The target is a bacterial YHS domain-containing protein.

Target sequence: MSIRGIIDRLARAVGAVPPVDRTQRTLTDGSPITPDHRELQPSGQQKAYVVLSSEERSRGFVRPVRRSYVHTGVDPVMDGPVIIRLGKNGCGAATKMSNEIAETYARDPFFYSGTFCVGCGKHFPIGDDGEFMWEDGTKVGT

Starting minibinder sequence: GSPRASIEFEKLPSGEFLLEMELEDKNGNLLMGMEKKFDSKEEAIKQINKFLKIFANNIKDRGFEELLEIFEKEVKKLEKQLGVKYDYRQ

Computed backbone of the complex, before any changes:
């Protein structure tokens, strides 16, 4: 066995997380995705939500599994004392998630582009320019 | 099992007021859940009705009549605790 083979064996022993396969998707109950899953209901929620499959979520997390996020809004963009772009305040409510969605974020933080705010009754963007923070202060979707 | 609804409102040691609301189906799956802190009881009282409407609409969307009855009992408990009457059914 070569020195490289020993190093590769040691790296695998430390449990490197494999790249996500985003084609491994179900609804939260494990059933196949339906065409109408994005249809909005009077509560503002989708009819159903897409998650990574149970098998794909079990392959390892690249973020902590977090159960709730806060609608904090977007800070203004400043150039010294001058406001270049106005900010937007969120409603401050925390939304709790099902385990399947929480694990999907932890497996692939870039899987979703927006999420539901229970305090507002509608969805908003996530990511670097998104409107949500985890309770530990990290932007949702990063 | 049976479905569950809970509404809790309490003053924290920090002096803030915490609202917690949850809905679960008969199998224990989370249907909707929220928390919000308020600086004052008065601010909470002003905002709670809109959250109650969102939760009631979620239950109606799902057609869960038993859960609606349980939720309405939790709302009456909250109304008694706060000394207010909410109009969340529309």
């Amino acid at each position: 066995m070569s020195i490289r083979g020993i190093i590769d064996r040691l790296a695998r022993a430390v449990g490197a997380v494999p790249p996500v396969d985003r084609t491994q998707r179900t609804l939260t109950d494990g059933s196949p995705i339906t065409p109408d899953h994005r249809e909005l209901q009077p509560s503002g929620q989708q009819k159903a939500y897409v998650v990574l499959s149970s098998e794909e979520r079990s392959r390892g997390f690249v973020r902590p599994v977090r159960r709730s996020y806060v609608h904090t809004g977007v800070d203004p963009v400043m150039d010294g004392p001058v406001i270049i772009r106005l900010g937007k305040n969120g409603c401050g409510a925390a939304t709790k998630m099902s385990n399947e969605i929480a694990e999907t974020y932890a497996r692939d933080p870039f899987f979703y582009s927006g999420t539901f705010c229970v305090g507002c009754g509608k969805h908003f963007p996530i990511g670097d320019d998104g409107e949500f923070m985890w309770e530990d202060g990290t932007k949702v979707g990063t | 099992g049976s479905p569950r609804a809970s509404i809790e409102f309490e003053k924290l040691p920090s002096g803030e007021f915490l609202l917690e609301m949850e809905l679960e189906d008969k199998n224990g799956n989370l249907l909707m859940g929220m928390e919000k802190k308020f600086d004052s009881k008065e601010e909470a009282i002003k905002q709670i009705n809109k959250f109650l409407k969102i939760f009631a609409n979620n239950i109606k969307d799902r057609g869960f009549e038993e859960l609606l009855e349980i939720f309405e009992k939790e709302v009456k408990k909250l109304e008694k605790q706060l000394g207010v009457k909410y109009d969340y059914r529309q």

All structures and binding outcomes here are computer predictions, not measurements.

Carrying Glu35Arg and Asn57Leu, the binder is predicted to attach more firmly than the starting design. On the binder's third strand, Glu35 paired with target Lys96 but sat near the like charge of target Glu135. Arg35 forms a salt bridge with Glu135 and keeps the backbone hydrogen bond to target Ala94. On the first helix, Leu57 lies against target Pro42 and Ser43, as asparagine did. Turning repulsion into attraction is a plausible cause, though the more hydrophobic leucine may contribute. This mutant becomes the reference, the best design so far, on which further swaps are made.

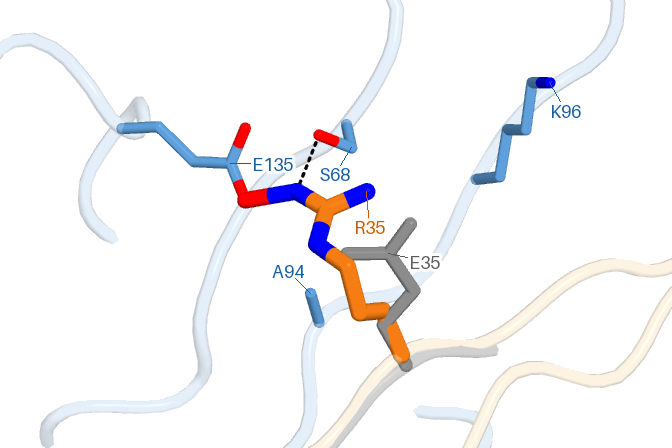
Glu35Arg beside target Ser68, Ala94, Lys96 and Glu135, with the old side chain gray, the new one orange and target residues blue. These views use one predicted model apiece and draw its polar contacts as dashes; the description keeps to bonds found in a majority of the models.

Predicted binding strength for the Glu22Trp and Arg35Lys mutant is far lower than for the reference. Glu22, on the binder's second strand, formed a salt bridge with target Lys96, while tryptophan finds no lasting partner. Lys35 still pairs with target Glu135 but no longer rests against Ala94, and binder Met32 and Asn58 lose touch with target Gln45. The missing charge pair may matter, but either swap could be responsible.

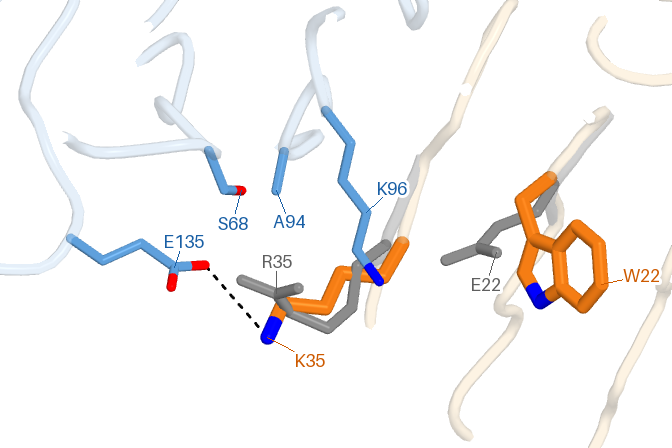
Arg35Lys and Glu22Trp with target Ser68, Ala94, Lys96 and Glu135.

Taken together, Gly33Phe and Asp61Thr appear in the model to disfavor binding strongly. Binder Gly33 made a backbone hydrogen bond with target Lys96, and Asp61, on the first helix, hydrogen-bonded to target Ser43. The mutant cannot be placed reliably, so its contacts are unknown. One possibility is that a ring at position 33 crowds the pairing of binder and target strands.

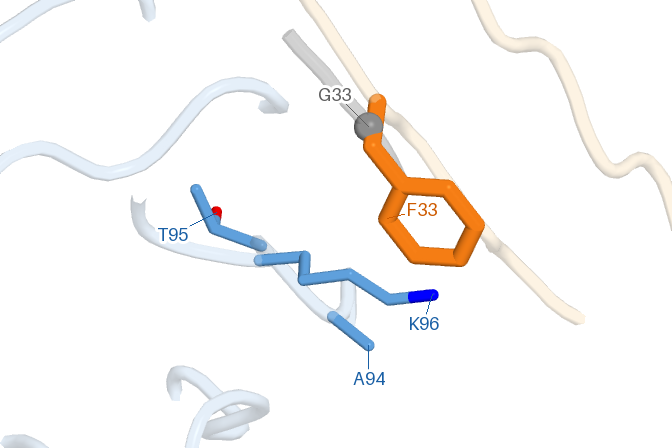
Gly33Phe with target Ala94, Thr95 and Lys96.

In the Glu22Gly and Gly33Tyr mutant, the modelled interaction is greatly weakened. Both swaps affect target Lys96: Gly22 cannot supply the salt bridge, and Tyr33 leans on the lysine without the backbone hydrogen bond that glycine made. Side-chain contact seems a poor substitute for these polar links.

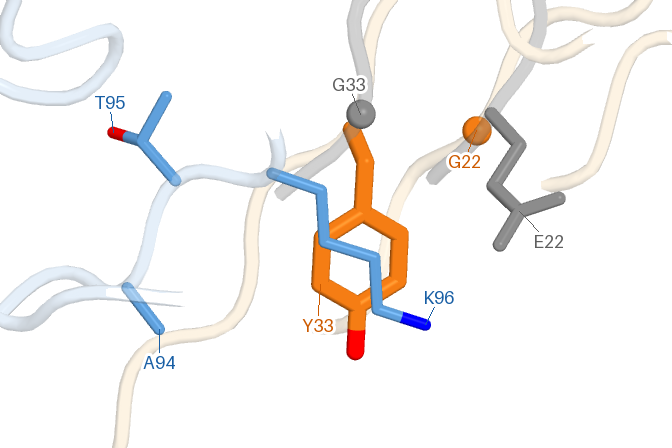
Gly33Tyr and Glu22Gly near target Ala94, Thr95 and Lys96.

Our calculations indicate that Lys50Tyr with Phe55Trp strongly disfavors complex formation. Both sit on the binder's first helix. Lys50 hydrogen-bonded to the backbone of target Gly119, whereas Tyr50 bonds to and rests on Cys120. Trp55 only grazes target Val118, which phenylalanine lay against, and binder Ile54 loses that valine too. Looser hydrophobic packing around Val118 may outweigh new contacts elsewhere.

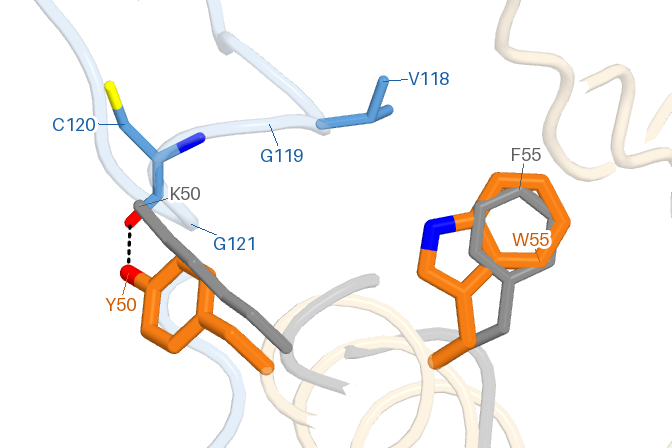
Lys50Tyr and Phe55Trp with target Val118, Gly119, Cys120 and Gly121.

With Lys36Val and Asp61Tyr, the binder is expected to attach much less firmly. Lys36, on the third strand, hydrogen-bonded to the backbone of target Cys91 and lay along Gly92 and Ala93, while Asp61 met the target loop from Gln41 to Ser43. A valine side chain cannot donate that hydrogen bond, but no trustworthy complex emerges to show which swap does the damage.

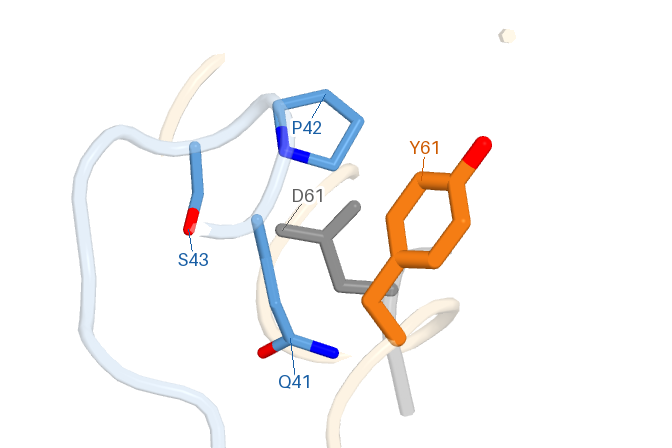
Asp61Tyr beside target Gln41, Pro42 and Ser43.

Computed binding for the Met32Gln and Asp61Lys mutant falls far below that of the reference. Met32, on the third strand, nestled against target Gln45, Phe116 and Val118, a largely hydrophobic patch that probably suits a polar amide less well. Lys61 reverses the charge beside target Ser43. The mutant's placement is too uncertain to check either effect.

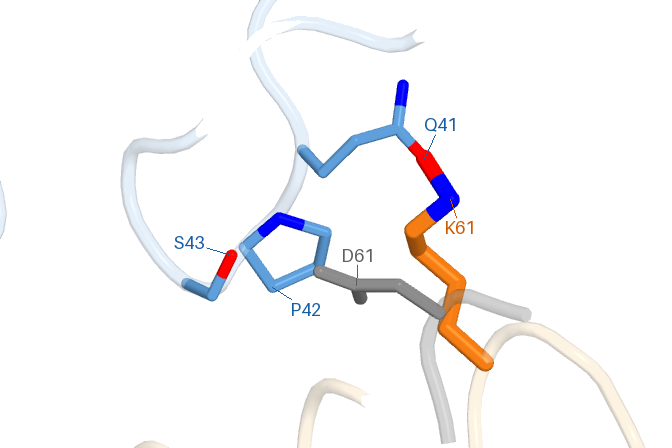
Asp61Lys beside target Gln41, Pro42 and Ser43.

As a pair, Met32Ala and Leu57Asp are predicted to disfavor binding sharply. Ala32 no longer reaches the patch that methionine covered. Asp57 keeps contact with target Ser43 but gives up Pro42, and binder Ile54 parts from target Gly121. Both swaps remove nonpolar surface from the interface, a likely reason for the drop.

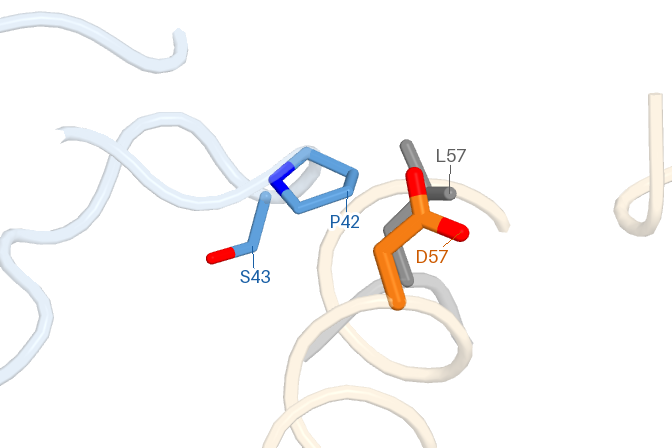
Leu57Asp with target Pro42 and Ser43.

In the Leu30Trp and Asp61Phe mutant, the predicted interaction is strengthened. Leu30, in a binder loop, touched target Lys96 and Met97. Tryptophan keeps these, extends to Ser98 and hydrogen-bonds to the Lys96 backbone. Phe61 gives up aspartate's hydrogen bonding to target Ser43 but stays against Gln41 and Pro42, and proline is often a good partner for an aromatic ring. Binder Leu31 gains a backbone hydrogen bond to target Gln45 and binder Phe51 reaches target Ala93, although binder Phe55 leaves target Val118. Both swaps are carried into the new reference.

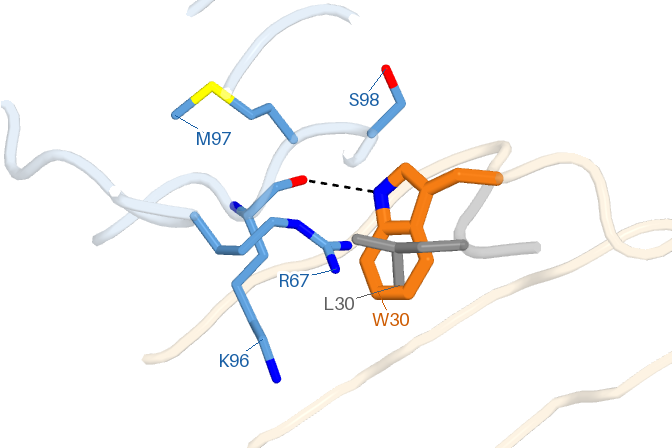
Leu30Trp with target Arg67, Lys96, Met97 and Ser98.

The calculations show Gly33Ala with Phe51His heavily disfavoring complex formation. Phe51, on the first helix, covered target Ala93 and Gly119, small residues that may prefer its nonpolar ring to histidine. Ala33 adds a methyl group where the binder backbone meets target Lys96. With no dependable structure for the mutant, the cause stays open.

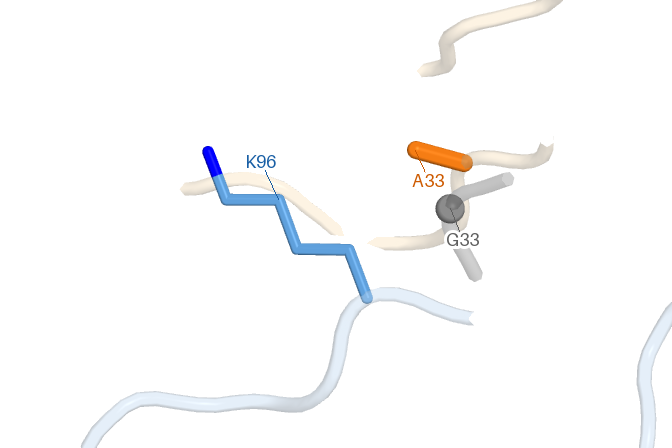
Gly33Ala beside target Lys96.

Carrying Trp30Leu and Gly33Ala, the binder is predicted to hold the target less firmly. Leu30 loses target Ser98 and the hydrogen bond to the Lys96 backbone, and the bond from binder Leu31 to target Gln45 also goes. Ala33 keeps its backbone bond to Lys96 and touches that residue. A methyl can therefore fit here, though any cost it has cannot be separated from the loss of tryptophan.

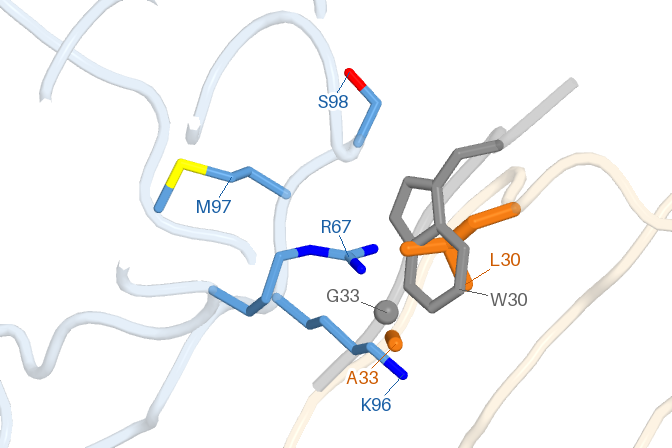
Trp30Leu and Gly33Ala with target Arg67, Lys96, Met97 and Ser98.

Modelled binding strength for the Phe61Asp and Lys80Glu mutant is much lower than for the reference. Asp61 recovers its hydrogen bonding to target Ser43, yet binder Trp30 loses its bond to target Lys96, and binder Leu31 and Met32 let go of target Gln45. Position 80, on the second helix, has no persistent target contact with either side chain. This suggests that Phe61 helps seat the neighboring interface, although the charge reversal at 80 may also count.

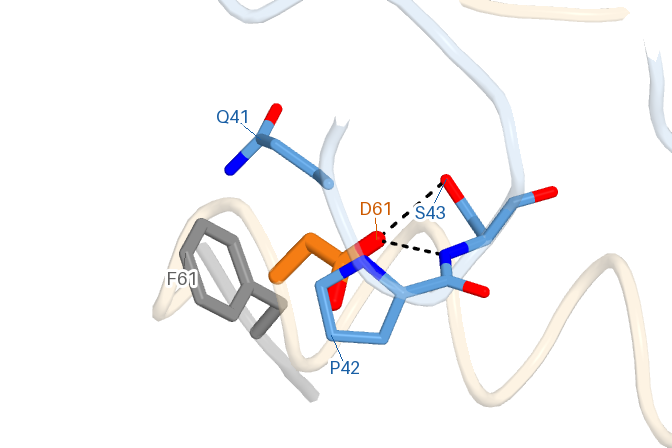
Phe61Asp beside target Gln41, Pro42 and Ser43.

Taken together, Asp39Lys and Phe64Asp appear to favor binding in the prediction. Both lie in binder loops, and neither position keeps up a contact with the target before or after, so the contacts do not explain the gain. The mutant becomes the reference.

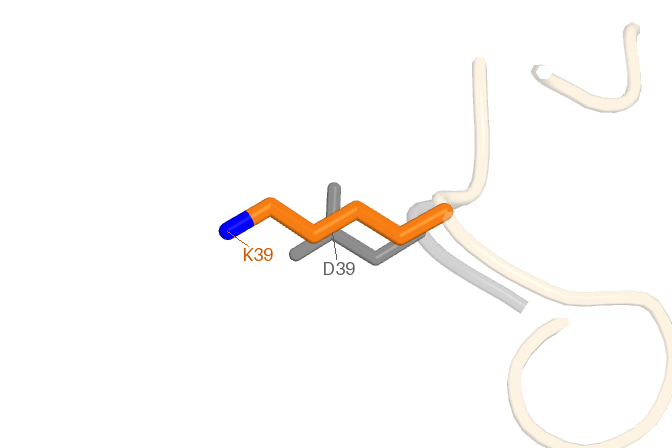
Asp39Lys, with no target residue near enough to draw.

In the Trp30Gln and Leu31Glu mutant, the computed interaction is severely weakened. Gln30 hydrogen-bonds to the backbone of target Lys96 and Met97 but lacks tryptophan's packing against Met97 and Ser98. Glu31, on the third strand, loses the backbone bond to target Gln45, and binder Met32 slips off target Phe116. Hydrogen bonding at position 30 seems unable to make up for these losses.

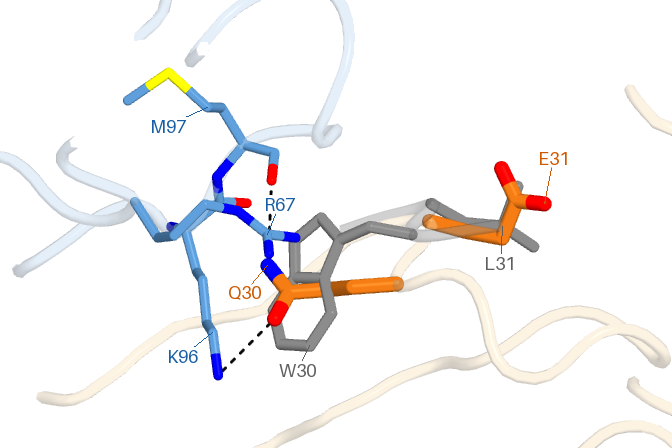
Trp30Gln and Leu31Glu with target Arg67, Lys96 and Met97, the old binder overlaid on the new pose.

Our calculations indicate that Met34Val with Ile54Leu is roughly neutral toward complex formation. Val34, on the third strand, touches target Val118 as methionine did. Leu54, on the first helix, trades that valine for target Ser43 and Gly121, and binder Met32 loses target Phe116. These conservative hydrophobic swaps seem tolerated together, but the reference keeps Met34 and Ile54.

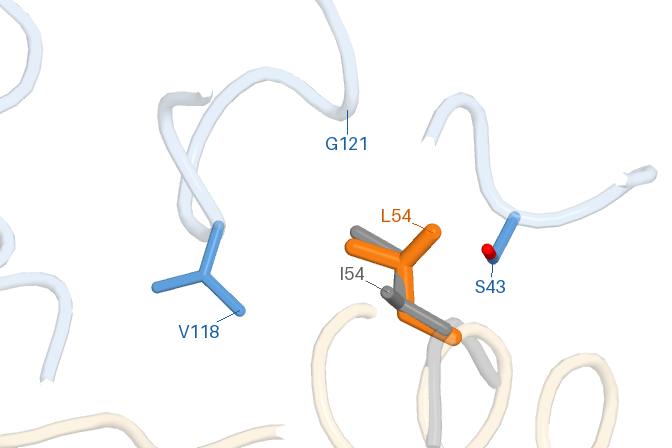
Ile54Leu with target Ser43, Val118 and Gly121.

With Gly33Lys and Arg62Gln, the binder is expected to attach far less firmly. Arg62, on the first helix, only brushed target Gln41, whereas Gly33 paired with the backbone of target Lys96. No credible bound arrangement is found. A long, positive side chain beside that lysine is the likelier culprit, though the swaps are not tested separately.

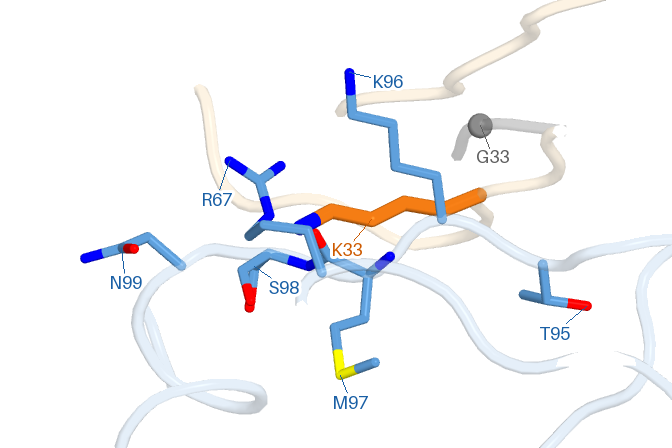
Gly33Lys overlaid on the reference pose, with target Arg67 and Thr95 through Asn99.

Predicted binding for the Met34Glu and Lys36Ile mutant is far weaker than for the reference. Glutamate puts a charge where methionine met the nonpolar target Val118, and isoleucine lacks the amine that lysine offered to the backbone of target Cys91. Either could unsettle the third strand, but this is inferred from the old contacts, since the new complex is poorly defined.

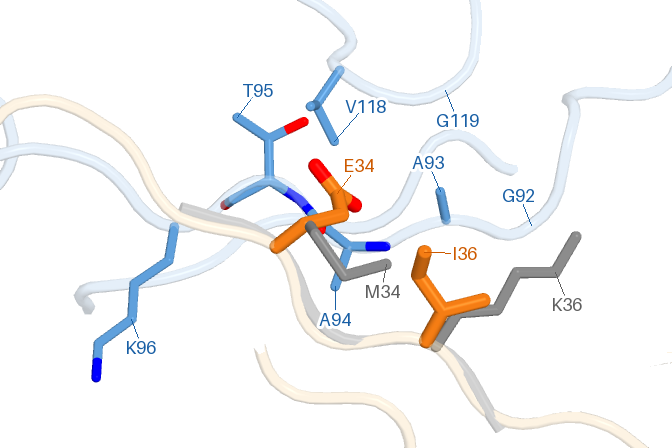
Lys36Ile and Met34Glu overlaid on the reference pose, with target Gly92 through Lys96, Val118 and Gly119.

In combination, Gly33Lys and Ile54Tyr are computed to disfavor binding strongly. The binder adopts a different pose: in place of the old contacts with target Lys96 and Val118, Lys33 meets target Phe110, and Tyr54 lies among target Leu10, Ala11, Val14 and Ala16. The move may mean that the larger side chains fit the original site poorly.

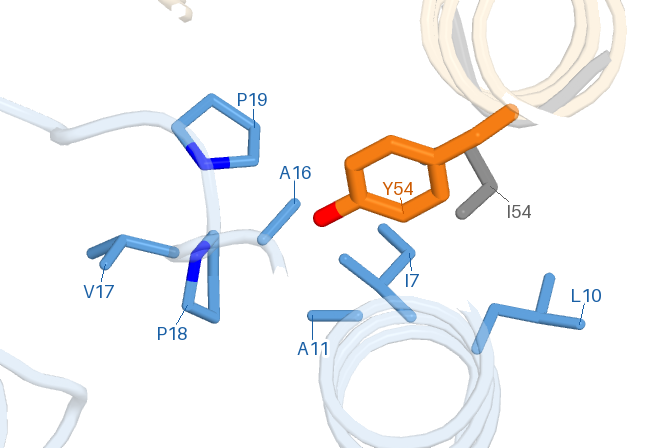
Ile54Tyr near target Ile7, Leu10, Ala11 and Ala16 through Pro19, the old binder overlaid on the new pose.

In the Gly33Leu and Ile54Gln mutant, the predicted interaction is greatly weakened. Leucine adds bulk where the binder strand pairs with target Lys96, and glutamine replaces a hydrophobic partner of target Val118 with a polar one. Both are plausible liabilities, but the binder's position is too doubtful to read new contacts.

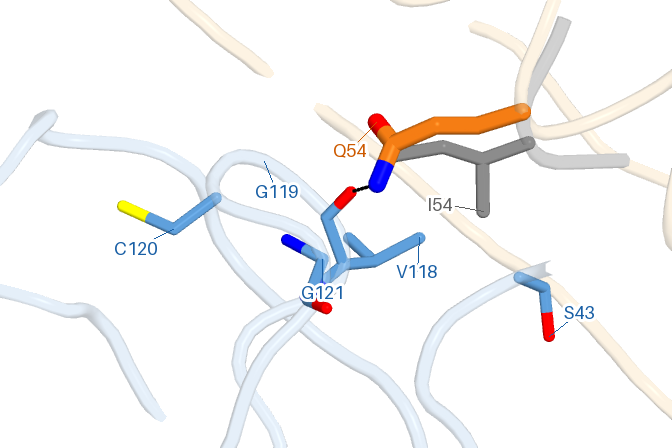
Ile54Gln with target Ser43 and Val118 through Gly121.

The best design overall carries Leu30Trp, Glu35Arg, Asp39Lys, Asn57Leu, Asp61Phe and Phe64Asp. It is predicted to bind far better than the starting design, and its interface is modelled with confidence.

Final sequence: GSPRASIEFEKLPSGEFLLEMELEDKNGNWLMGMRKKFKSKEEAIKQINKFLKIFALNIKFRGDEELLEIFEKEVKKLEKQLGVKYDYRQ

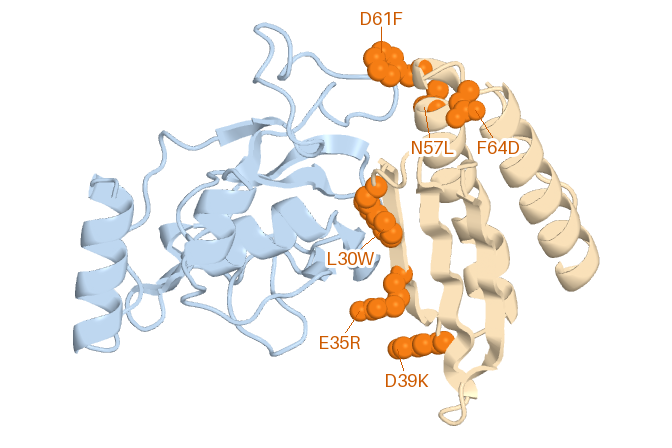
The whole final complex, with the target pale blue, the binder pale orange and side chains that differ from the start as orange spheres.

The predictions favor a binder whose third strand pairs with the target backbone, joining binder Gly33 to target Lys96 and binder Arg35 to target Ala94. Complementary charges flank this pairing, with Arg35 facing target Glu135 and binder Glu22 facing target Lys96, while binder Lys36 reaches the backbone of target Cys91. Binder positions 32, 34 and 54 are best kept hydrophobic around target Val118, with some latitude at 34 and 54, and Phe51 covers target Ala93 and Gly119. At the edges, the favored binder has tryptophan at 30 against target Lys96 through Ser98, and leucine at 57 and phenylalanine at 61 around target Pro42. Binder Asn58 and the Leu31 backbone hydrogen-bond to target Gln45. Lys39 and Asp64 are favored as a pair, with no visible reason at the interface.

The predictions argue against adding a side chain at binder position 33, especially a large one, and against putting polar or charged residues in the hydrophobic positions. They also discourage shortening Met32, enlarging Phe55, and removing Glu22 or Lys36. Every swap here comes with a partner, so these preferences for single positions remain inferences.